Designing a Minibinder Against a HIT Family Protein

What should a small protein do with an arginine that sits beside a greasy patch? That is the most distinctive feature of this site on a HIT family protein from Streptomyces coryli: a long, positively charged side chain next to residues that avoid water. The HIT family takes its name from a histidine triad motif. The binder is a minibinder of 73 residues, two helices followed by a short loop at the tail.

Target sequence: MTACVFCSIAAGHTPAEIVREWPDALAIRPRSGGVNAGHLLVLPRTHVQDAGDNLEVTAAVMRRAAELLAEHPAANLITSKGAEATQTVYHLHVHVVPRQADDGLPLPWTPQHAARNGA
Starting binder sequence: DDDDDNDDDKEIREILEIIYVNVAERYGSLRKKLKKAKENGESEELIKRLEKLIEIDAAILRALLEYLFPKWF

Predicted structure:
Amino acid sequence: MTACVFCSIAAGHTPAEIVREWPDALAIRPRSGGVNAGHLLVLPRTHVQDAGDNLEVTAAVMRRAAELLAEHPAANLITSKGAEATQTVYHLHVHVVPRQADDGLPLPWTPQHAARNGA
Amino acid sequence: DDDDDNDDDKEIREILEIIYVNVAERYGSLRKKLKKAKENGESEELIKRLEKLIEIDAAILRALLEYLFPKWF
């Protein structure tokens, strides 16, 4: 049985770079740096699998994600449910991804350029 | 006919997951002990020893996380 790494982080049982703390959530930097320097993950302290699992928990975590969003002139909030949406940790988390002109980060409606060698 | 060669990899992953759980529990316990030691004004020697043990467990956890969990978090 795989322990939930985000639960462990929230409990103080696994180290992480915690940028913000709230009674109901925390914001951490992705361990491998994410997609850019300002990329944060906002996750509830309560374990729920994804944004569809418990709507009250989702509302609380989205409020906290929006607080971080408001600090940027442009940013996306992204959360995924299921492996086909690329979810790999099954504890709700919201990506806060700051954006800049021509930063090359794809969205479903933008032109796509596949990175052939992981650059 | 699976290409994954997963018997050894699955067994190694299971072992590392057990190690992860145990080290994470110890890391959390040490952090609680450190907090209590500081609150109680315990000796500087005890506090420094707890801090060193916490650093060791944090390093172990970081190495395990790199193997066990994808880099997206």
């Amino acid at each position: 049985m795989t322990a939930c790494v985000f639960c462990s982080i929230a409990a103080g049982h696994t180290p992480a770079e915690i940028v913000r703390e709230w009674p109901d959530a925390l914001a951490i930097r992705p361990r491998s740096g994410g997609v850019n320097a300002g990329h944060l993950l906002v996750l509830p302290r309560t374990h729920v699998q994804d944004a569809g699992d418990n709507l009250e928990v989702t509302a609380a975590v989205m409020r906290r994600a929006a607080e971080l969003l408001a600090e940027h002139p442009a940013a996306n909030l992204i959360t995924s449910k299921g492996a086909e949406a690329t979810q790999t940790v099954y504890h709700l988390h919201v990506h806060v991804v700051p954006r800049q002109a021509d930063d090359g980060l794809p969205l479903p409606w933008t032109p796509q350029h596949a990175a052939r060698n992981g650059a | 006919d699976d290409d994954d060669d997963n018997d050894d990899d699955k067994e190694i992953r299971e072992i590392l997951e057990i190690i992860y759980v145990n080290v994470a529990e110890r890391y959390g316990s040490l952090r609680k002990k450190l907090k209590k030691a500081k609150e109680n004004g315990e000796s500087e020697e005890l506090i420094k020893r707890l801090e060193k043990l916490i650093e060791i467990d944090a390093a172990i956890l970081r190495a395990l996380l790199e193997y066990l969990f994808p880099k997206w978090f």

The arginine is the target's Arg31, and the greasy neighbours include its Val5, Phe6 and Ile9. In the starting model, the binder's tail and second helix meet these residues, while its first helix lies along the target's Ala3, Ser8 and the loop from Gly12 to Pro15. All of this is computed, not measured: a model predicts each complex, and a replacement's effect is read by comparing the interface scores of the predicted structures. Each variant is built on the template, the best design so far.

1. Does the template change much with glycine in place of Ala24, in the first helix, and asparagine in place of Trp72, in the tail?
Result: the modelled interface stays about level, and the template is kept. Ala24 packs against the target's His13, which Gly24 only grazes. Trp72 has light contacts with Pro30, Leu41, Thr88 and His95; Asn72 instead hydrogen-bonds to Ser32. The binder's Arg31 also loses its hydrogen bond to the Gly12 backbone. Perhaps the polar gain offsets the losses.

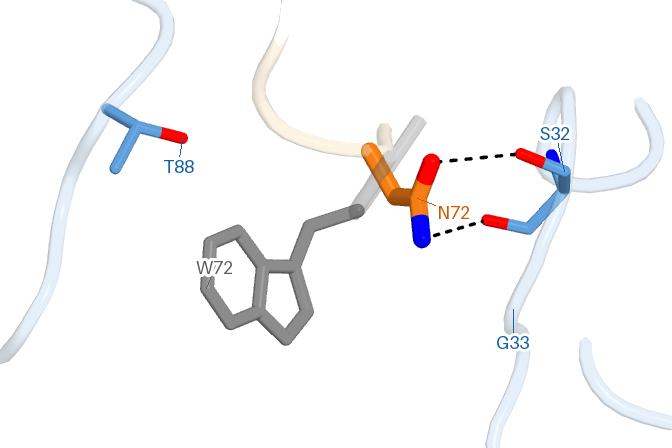
Asparagine in place of Trp72, with the old side chain in gray, the new one in orange and the target's Ser32, Gly33 and Thr88 in blue. Each close-up shows one of several predicted models, with close polar atoms joined by dashes; the text follows the consensus of the predictions, so the two can differ.

2. Now keep asparagine in place of Trp72, and add phenylalanine in place of Tyr20 and asparagine in place of Val21, both in the first helix. What follows?
Result: this variant is predicted to impair binding, and the template stays. Tyr20 packs on the target's Ala3 and hydrogen-bonds to Ser8 and Thr14; Phe20 keeps only packing on Thr14. Asn21 gains a side-chain hydrogen bond to the Met1 backbone, and Asn72 makes only glancing contacts. Phenylalanine lacks tyrosine's hydroxyl, which may explain part of the loss, since no wider packing replaces it here.

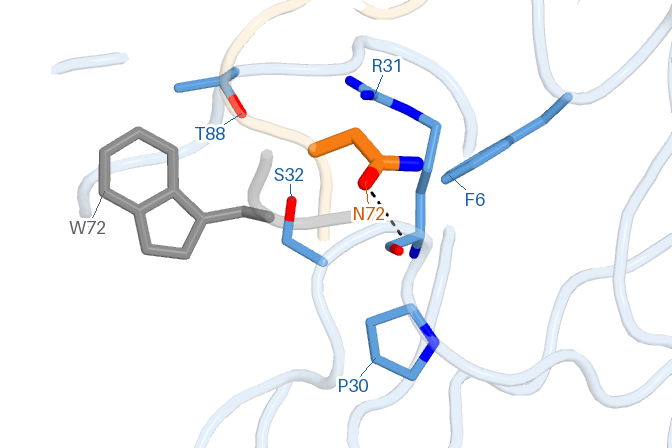
Asparagine in place of Trp72, near the target's Phe6, Pro30, Arg31, Ser32 and Thr88.

3. Can the interface absorb aspartate in place of Tyr27, in the first helix, together with tryptophan in place of Glu66, in the second?
Result: the modelled interface deteriorates sharply, so the template is unchanged. Tyr27 packs along the target's Gly12, His13, Thr14 and Pro15, whereas Glu66 merely grazes Arg31. In the variant the model cannot place either new residue with confidence. A likely reason is that aspartate, small and charged, cannot replace the broad aromatic surface of tyrosine.

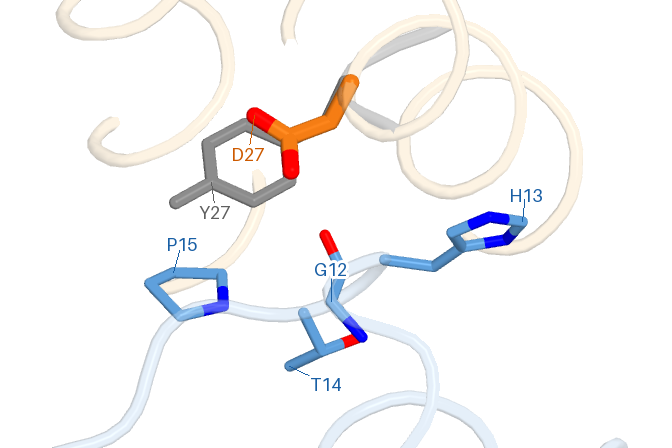
Aspartate in place of Tyr27, laid onto the earlier design's pose, with the target's Gly12, His13, Thr14 and Pro15.

4. What if two bulky rings enter the first helix, tyrosine in place of Glu17 and histidine in place of Gly28?
Result: the variant is much less likely to bind, by the model, and is set aside. Glu17 has no steady contact in this template, and Gly28 lightly touches the target's Gly12 and His13. Neither new residue gets a dependable position. Histidine is far larger than glycine, so crowding near that loop is a reasonable guess, though the tyrosine may matter too.

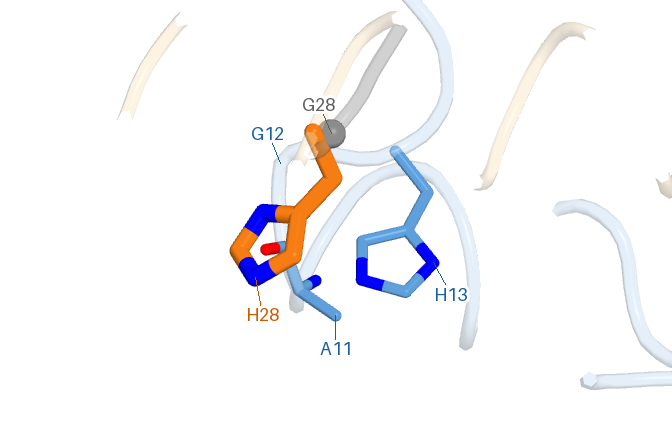
Histidine in place of Gly28, near the target's Ala11, Gly12 and His13.

5. Would a smaller change at the same glycine fare differently, with serine in place of Gly28 and phenylalanine in place of Leu65, in the second helix?
Result: a large predicted loss again, and the template stands. Leu65 packs on the target's Val5 and Arg31, and its backbone hydrogen-bonds to Arg31. With the variant's pose uncertain, no new contacts can be trusted. Both replacements add bulk, which may be the trouble, but the pair cannot show which one matters.

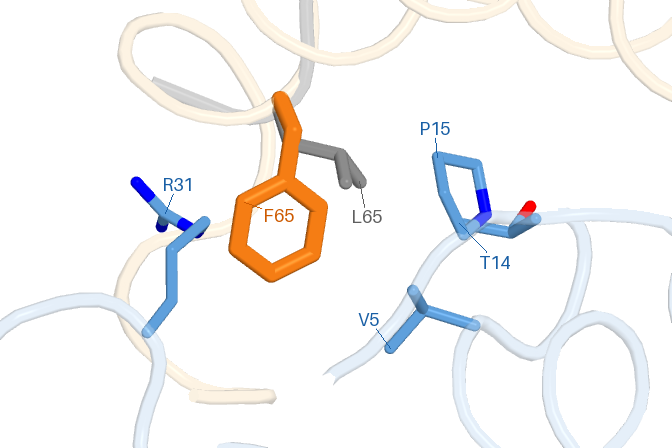
Phenylalanine in place of Leu65, laid onto the earlier design's pose, with the target's Val5, Thr14, Pro15 and Arg31.

6. How does the first helix cope with asparagine in place of Tyr20 and glutamine in place of the binder's own Arg31?
Result: binding is predicted to be strongly impaired, and neither replacement is kept. Tyr20 supplies packing on the target's Ala3 and hydrogen bonds to Ser8 and Thr14; the binder's Arg31 reaches the Gly12 backbone with its side chain. The model finds no reliable placement for their substitutes. Asparagine can hydrogen-bond but has no aromatic ring, a plausible part of the cost.

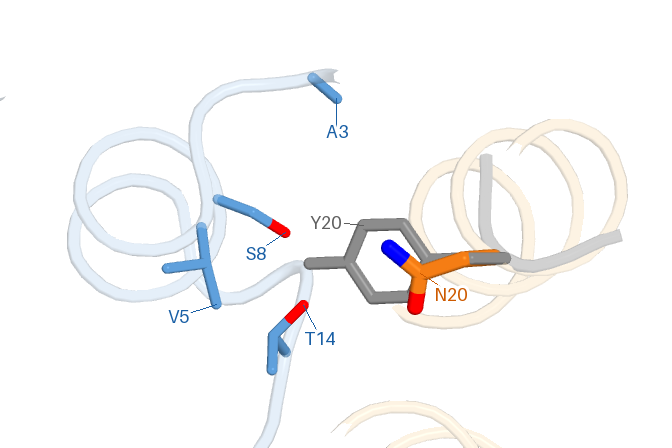
Asparagine in place of Tyr20, laid onto the earlier design's pose, with the target's Ala3, Val5, Ser8 and Thr14.

7. And if the same two positions receive glutamate in place of Tyr20 and leucine in place of the binder's Arg31?
Result: the modelled interface again becomes far worse, leaving the template as it was. The contacts at stake are those of the previous variant, and once more neither new side chain is confidently positioned. Glutamate brings charge but no ring, and leucine cannot make the side-chain hydrogen bond that arginine makes to the target's Gly12. Either loss could contribute.

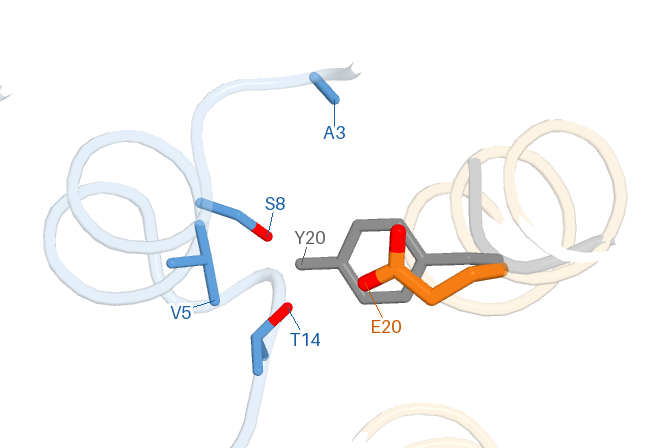
Glutamate in place of Tyr20, laid onto the earlier design's pose, with the target's Ala3, Val5, Ser8 and Thr14.

8. What do two gentle changes do: isoleucine in place of Leu65, and tyrosine in place of Phe73, the last residue of the tail?
Result: the modelled interface improves, and this variant becomes the template. Phe73 packs on the target's Val5, Phe6 and Ile9 and pairs backbone to backbone with Arg31. Tyr73 instead packs on Thr88, and its backbone hydrogen-bonds to Thr88 and His93. Ile65 keeps Val5 and adds Thr14, although backbone bonds from Leu65 and Phe69 to Arg31 disappear. Tyrosine, aromatic yet polar, may suit the tail's new surroundings.

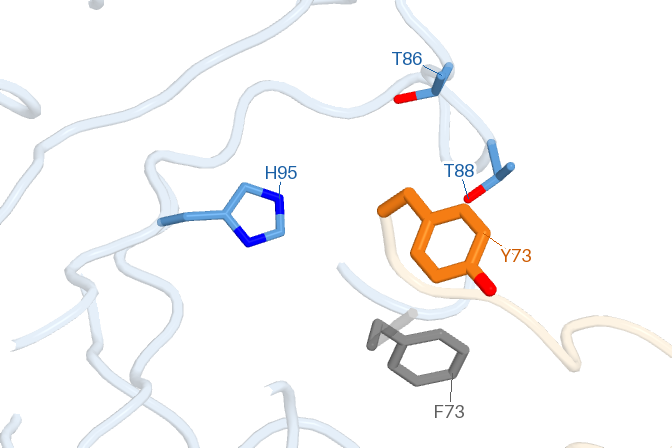
Tyrosine in place of Phe73, with the old binder laid onto the new pose and the target's Thr86, Thr88 and His95.

9. Starting from that new template, what comes of asparagine in place of Val21 and tryptophan in place of Phe69, in the tail?
Result: the variant is more likely to bind, by the model, and both replacements carry forward. Phe69 packs on the target's Ala3 and Val5; Trp69 covers Cys4 and Val89 as well. Asn21 packs on Ala3 and hydrogen-bonds through its side chain to the Met1 backbone. Ile65 loses Thr14, while Glu17 and Tyr20 gain contacts. Tryptophan's larger aromatic surface offers one likely reason.

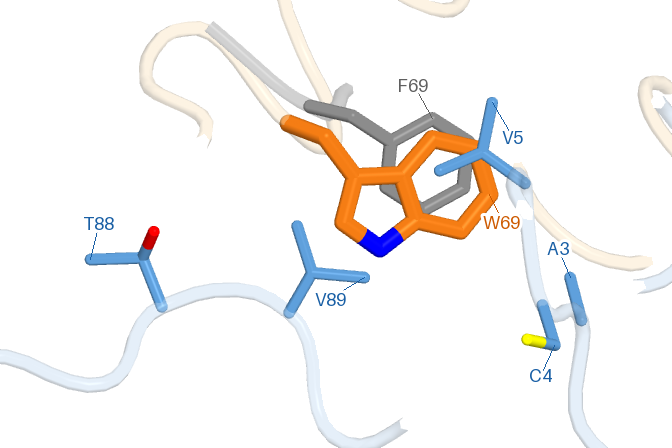
Tryptophan in place of Phe69, near the target's Ala3, Cys4, Val5, Thr88 and Val89.

10. Is there room for valine in place of Ala24, with lysine in place of the binder's Arg31?
Result: predicted binding suffers badly, and the template is retained. Val24 still packs on the target's His13, as Ala24 does. Lys31 keeps the positive charge but only skims Gly12, without arginine's hydrogen bond to that backbone, and Tyr27 no longer packs on Thr14. These modest changes do not fully explain so large a drop.

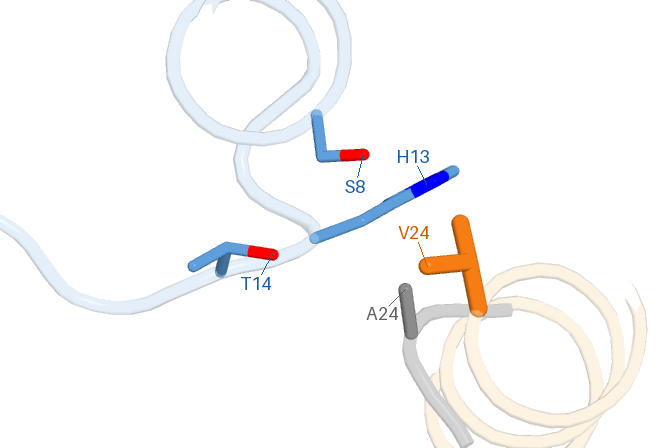
Valine in place of Ala24, near the target's Ser8, His13 and Thr14.

11. How much does the tail's last side chain matter, with glycine in place of Tyr73 and, in the first helix, lysine in place of Glu17?
Result: the modelled interface deteriorates greatly, so nothing is adopted. Tyr73 packs on the target's Thr86 and Thr88; Gly73 keeps only the backbone hydrogen bonds to Thr88 and His93. Lys17 still packs on Ala3, despite its reversed charge. Glycine has no side chain to pack, so lost surface probably contributes, but the lysine's share is unknown.

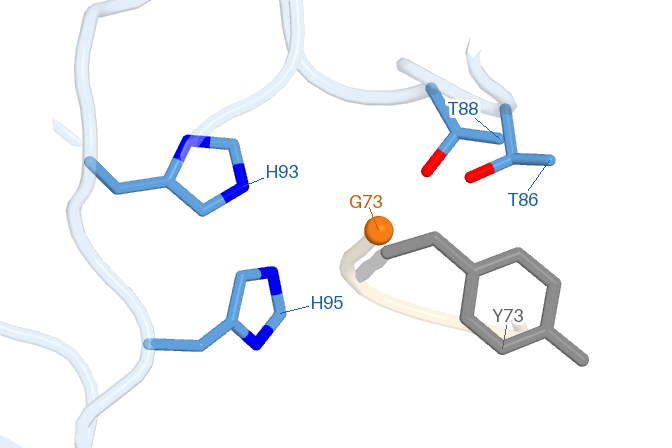
Glycine in place of Tyr73, near the target's Thr86, Thr88, His93 and His95.

12. Suppose leucine stands in place of Tyr20 and phenylalanine returns in place of Trp69. Does the template hold up?
Result: it does not; the variant is far less likely to bind, by the model, and is dropped. Tyr20 hydrogen-bonds to the target's Ser8 and Thr14, but Leu20 makes no steady contact. Phe69 only brushes Ala3 and Arg31, where Trp69 packs on Ala3, Cys4, Val5 and Val89. Small gains at Pro15 and Thr14 do not compensate. Leucine's lack of a hydroxyl and ring fits the loss at position 20.

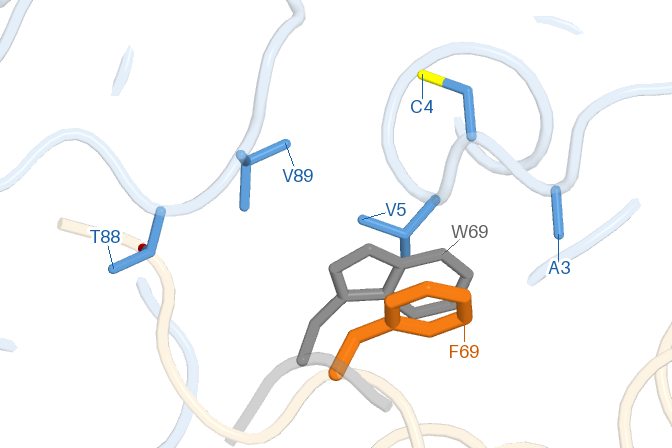
Phenylalanine in place of Trp69, near the target's Ala3, Cys4, Val5, Thr88 and Val89.

13. Can three milder replacements work together: valine in place of Glu17, methionine in place of Ile65 and glutamine in place of Glu66?
Result: the variant is predicted to impair binding, and the template remains. Met65 adds the target's Thr14 and Arg31 to its packing on Val5, and Gln66 hydrogen-bonds to Arg31. Yet Tyr20 loses Ser8, Asn21 loses Ala3 and Trp69 loses Val89. The gains around Arg31 perhaps fail to repay those losses elsewhere.

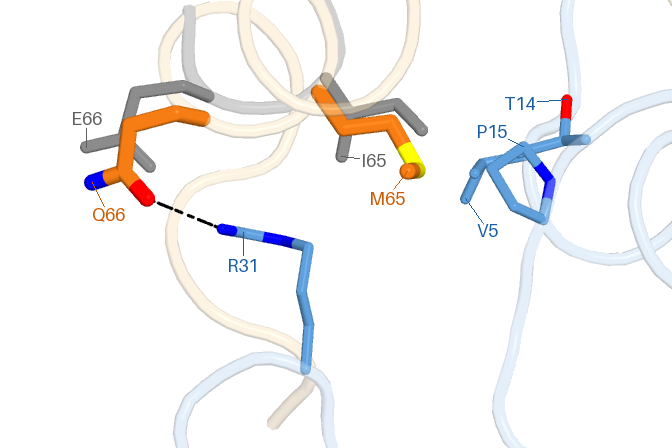
Methionine in place of Ile65 and glutamine in place of Glu66, near the target's Val5, Thr14, Pro15 and Arg31.

14. What if the first helix changes at three places, with arginine in place of Glu17, serine in place of Tyr20 and isoleucine in place of Ala24?
Result: a severe loss is predicted, and all three are discarded. The template has Glu17 on the target's Ala3, Tyr20 bonded to Ser8 and Thr14, and Ala24 against His13. None of the new residues has a position the model trusts. Serine keeps a hydroxyl but loses the aromatic ring, which may be part of the problem.

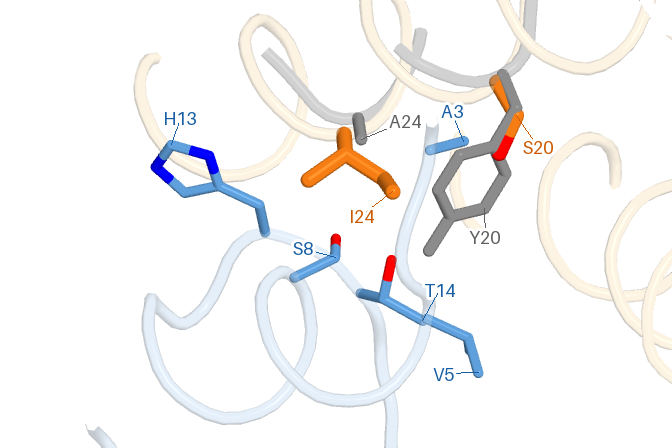
Serine in place of Tyr20 and isoleucine in place of Ala24, laid onto the earlier design's pose, with the target's Ala3, Val5, Ser8, His13 and Thr14.

15. Consider phenylalanine in place of Tyr20, glycine in place of Ala24 and, in the second helix, aspartate in place of Arg62. Where does this lead?
Result: the modelled interface improves, and the trio joins the template. Phe20 gives up hydrogen bonds but packs on the target's Ala3, Val5 and Ser8. Gly24 only grazes His13. Arg62 barely meets Pro15, whereas Asp62 forms a salt bridge with the target's Arg31, plus a backbone hydrogen bond. Opposite charges now meet, a likely help, though the three changes are not separated.

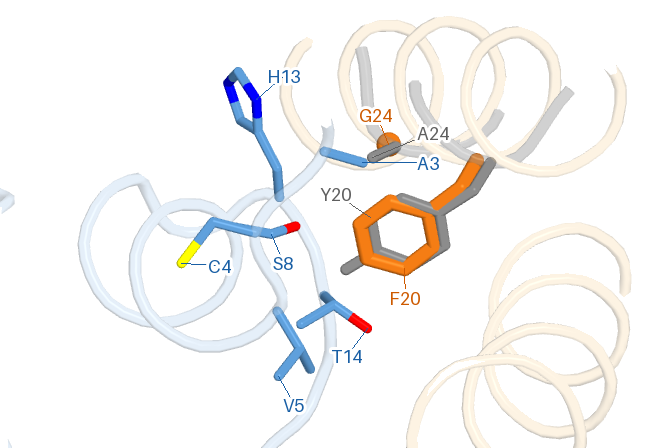
Phenylalanine in place of Tyr20 and glycine in place of Ala24, near the target's Ala3, Cys4, Val5, Ser8, His13 and Thr14.

16. Will a greasy but ringless side chain serve, with leucine in place of Tyr27, alongside lysine in place of Asn21?
Result: predicted binding falls steeply, and the template is untouched. Tyr27 packs on four target residues, Gly12 to Pro15; Leu27 retains only Pro15. Lys21 still packs on Ala3 and its side chain bonds to the Met1 backbone. Leu61 and Ile65 both lose Thr14. Leucine's smaller, non-aromatic surface is a reasonable suspect.

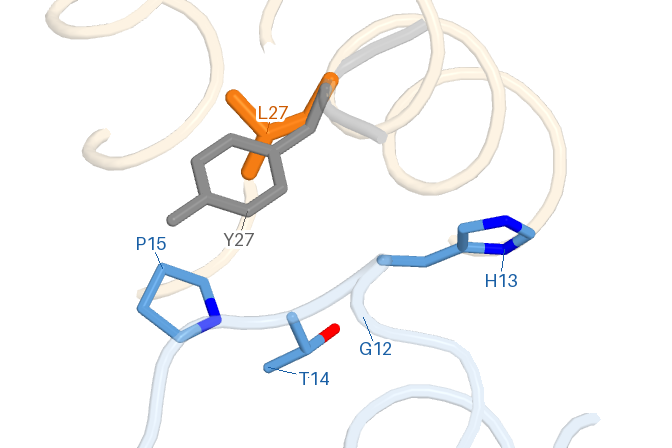
Leucine in place of Tyr27, near the target's Gly12, His13, Thr14 and Pro15.

17. What becomes of the template with glutamine in place of Glu17, valine in place of Ala58, in the second helix, and leucine in place of Trp69?
Result: the variant is much less likely to bind, by the model, and is rejected. Leu69 holds only the target's Val5, while Trp69 also covers Ala3, Cys4 and Val89. Gln17 still packs on Ala3 but loses glutamate's hydrogen bond to its backbone. Val58 packs on Pro15. The lost aromatic surface at position 69 probably hurts, without accounting for everything.

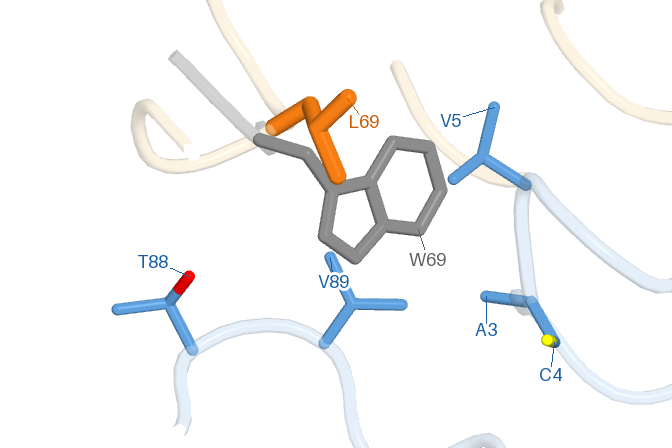
Leucine in place of Trp69, near the target's Ala3, Cys4, Val5, Thr88 and Val89.

18. Finally, does acid length matter, with glutamate in place of Asp62 and aspartate in place of Glu66?
Result: hardly at all; the modelled interface is essentially unchanged, and the template stays. Both positions keep their salt bridges with the target's Arg31, and residue 62 keeps its backbone hydrogen bond. Glu62 adds packing on Pro15 and Arg31, while Ile65 stops packing on Arg31. Preserved negative charge is the simplest explanation.

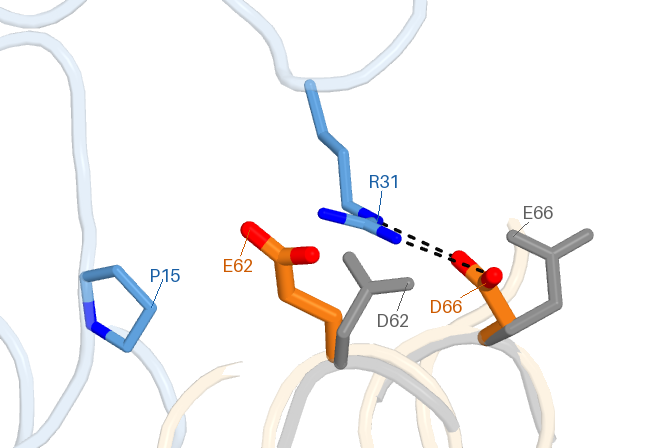
Glutamate in place of Asp62 and aspartate in place of Glu66, near the target's Pro15 and Arg31.

The best design is therefore the variant from trial 15, predicted to be far better than the start. It carries Phe20, Asn21, Gly24, Asp62, Ile65, Trp69 and Tyr73.

Final binder sequence: DDDDDNDDDKEIREILEIIFNNVGERYGSLRKKLKKAKENGESEELIKRLEKLIEIDAAILDALIEYLWPKWY

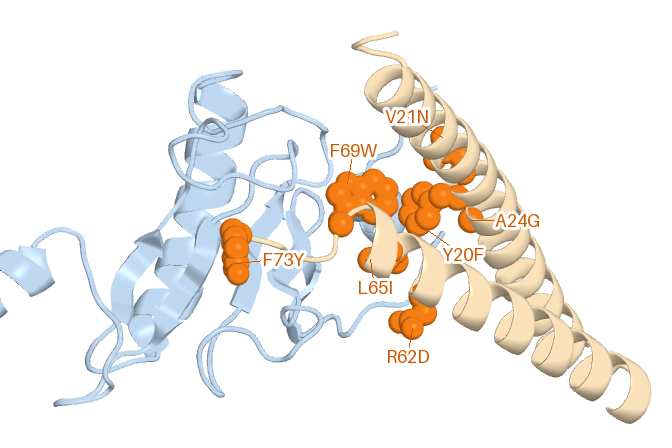
The whole final complex, with the target in pale blue, the binder in pale orange and the side chains that differ from the start as orange spheres.

What does this target want from a binder? The predictions favor an aromatic residue at position 20, packed against the target's Ala3, Val5 and Ser8; phenylalanine and tyrosine both appear in successful templates, while asparagine, glutamate, serine and leucine all accompany large losses. They favor tyrosine at 27 along the Gly12 to Pro15 loop, and tryptophan at 69 over Ala3, Cys4, Val5 and Val89. At 73, tyrosine packs on Thr86 and Thr88. Trp72 ends up across the greasy patch and Arg31, but its replacement was tried only in the starting pose, so its value there is untested.

For the target's Arg31, the predictions favor negative charge at 62 and 66, as either aspartate or glutamate. Isoleucine at 65 and glutamate at 17 belong to the best design, and the alternatives tried after they settled there came with losses.

What is best avoided? Bulk at 24 and 28, the loss of the binder's own Arg31, and small or ringless side chains at the aromatic positions all coincide with poorer predictions. Every variant changes at least two residues, so these are leanings, not proofs, and only experiment can say whether any design binds.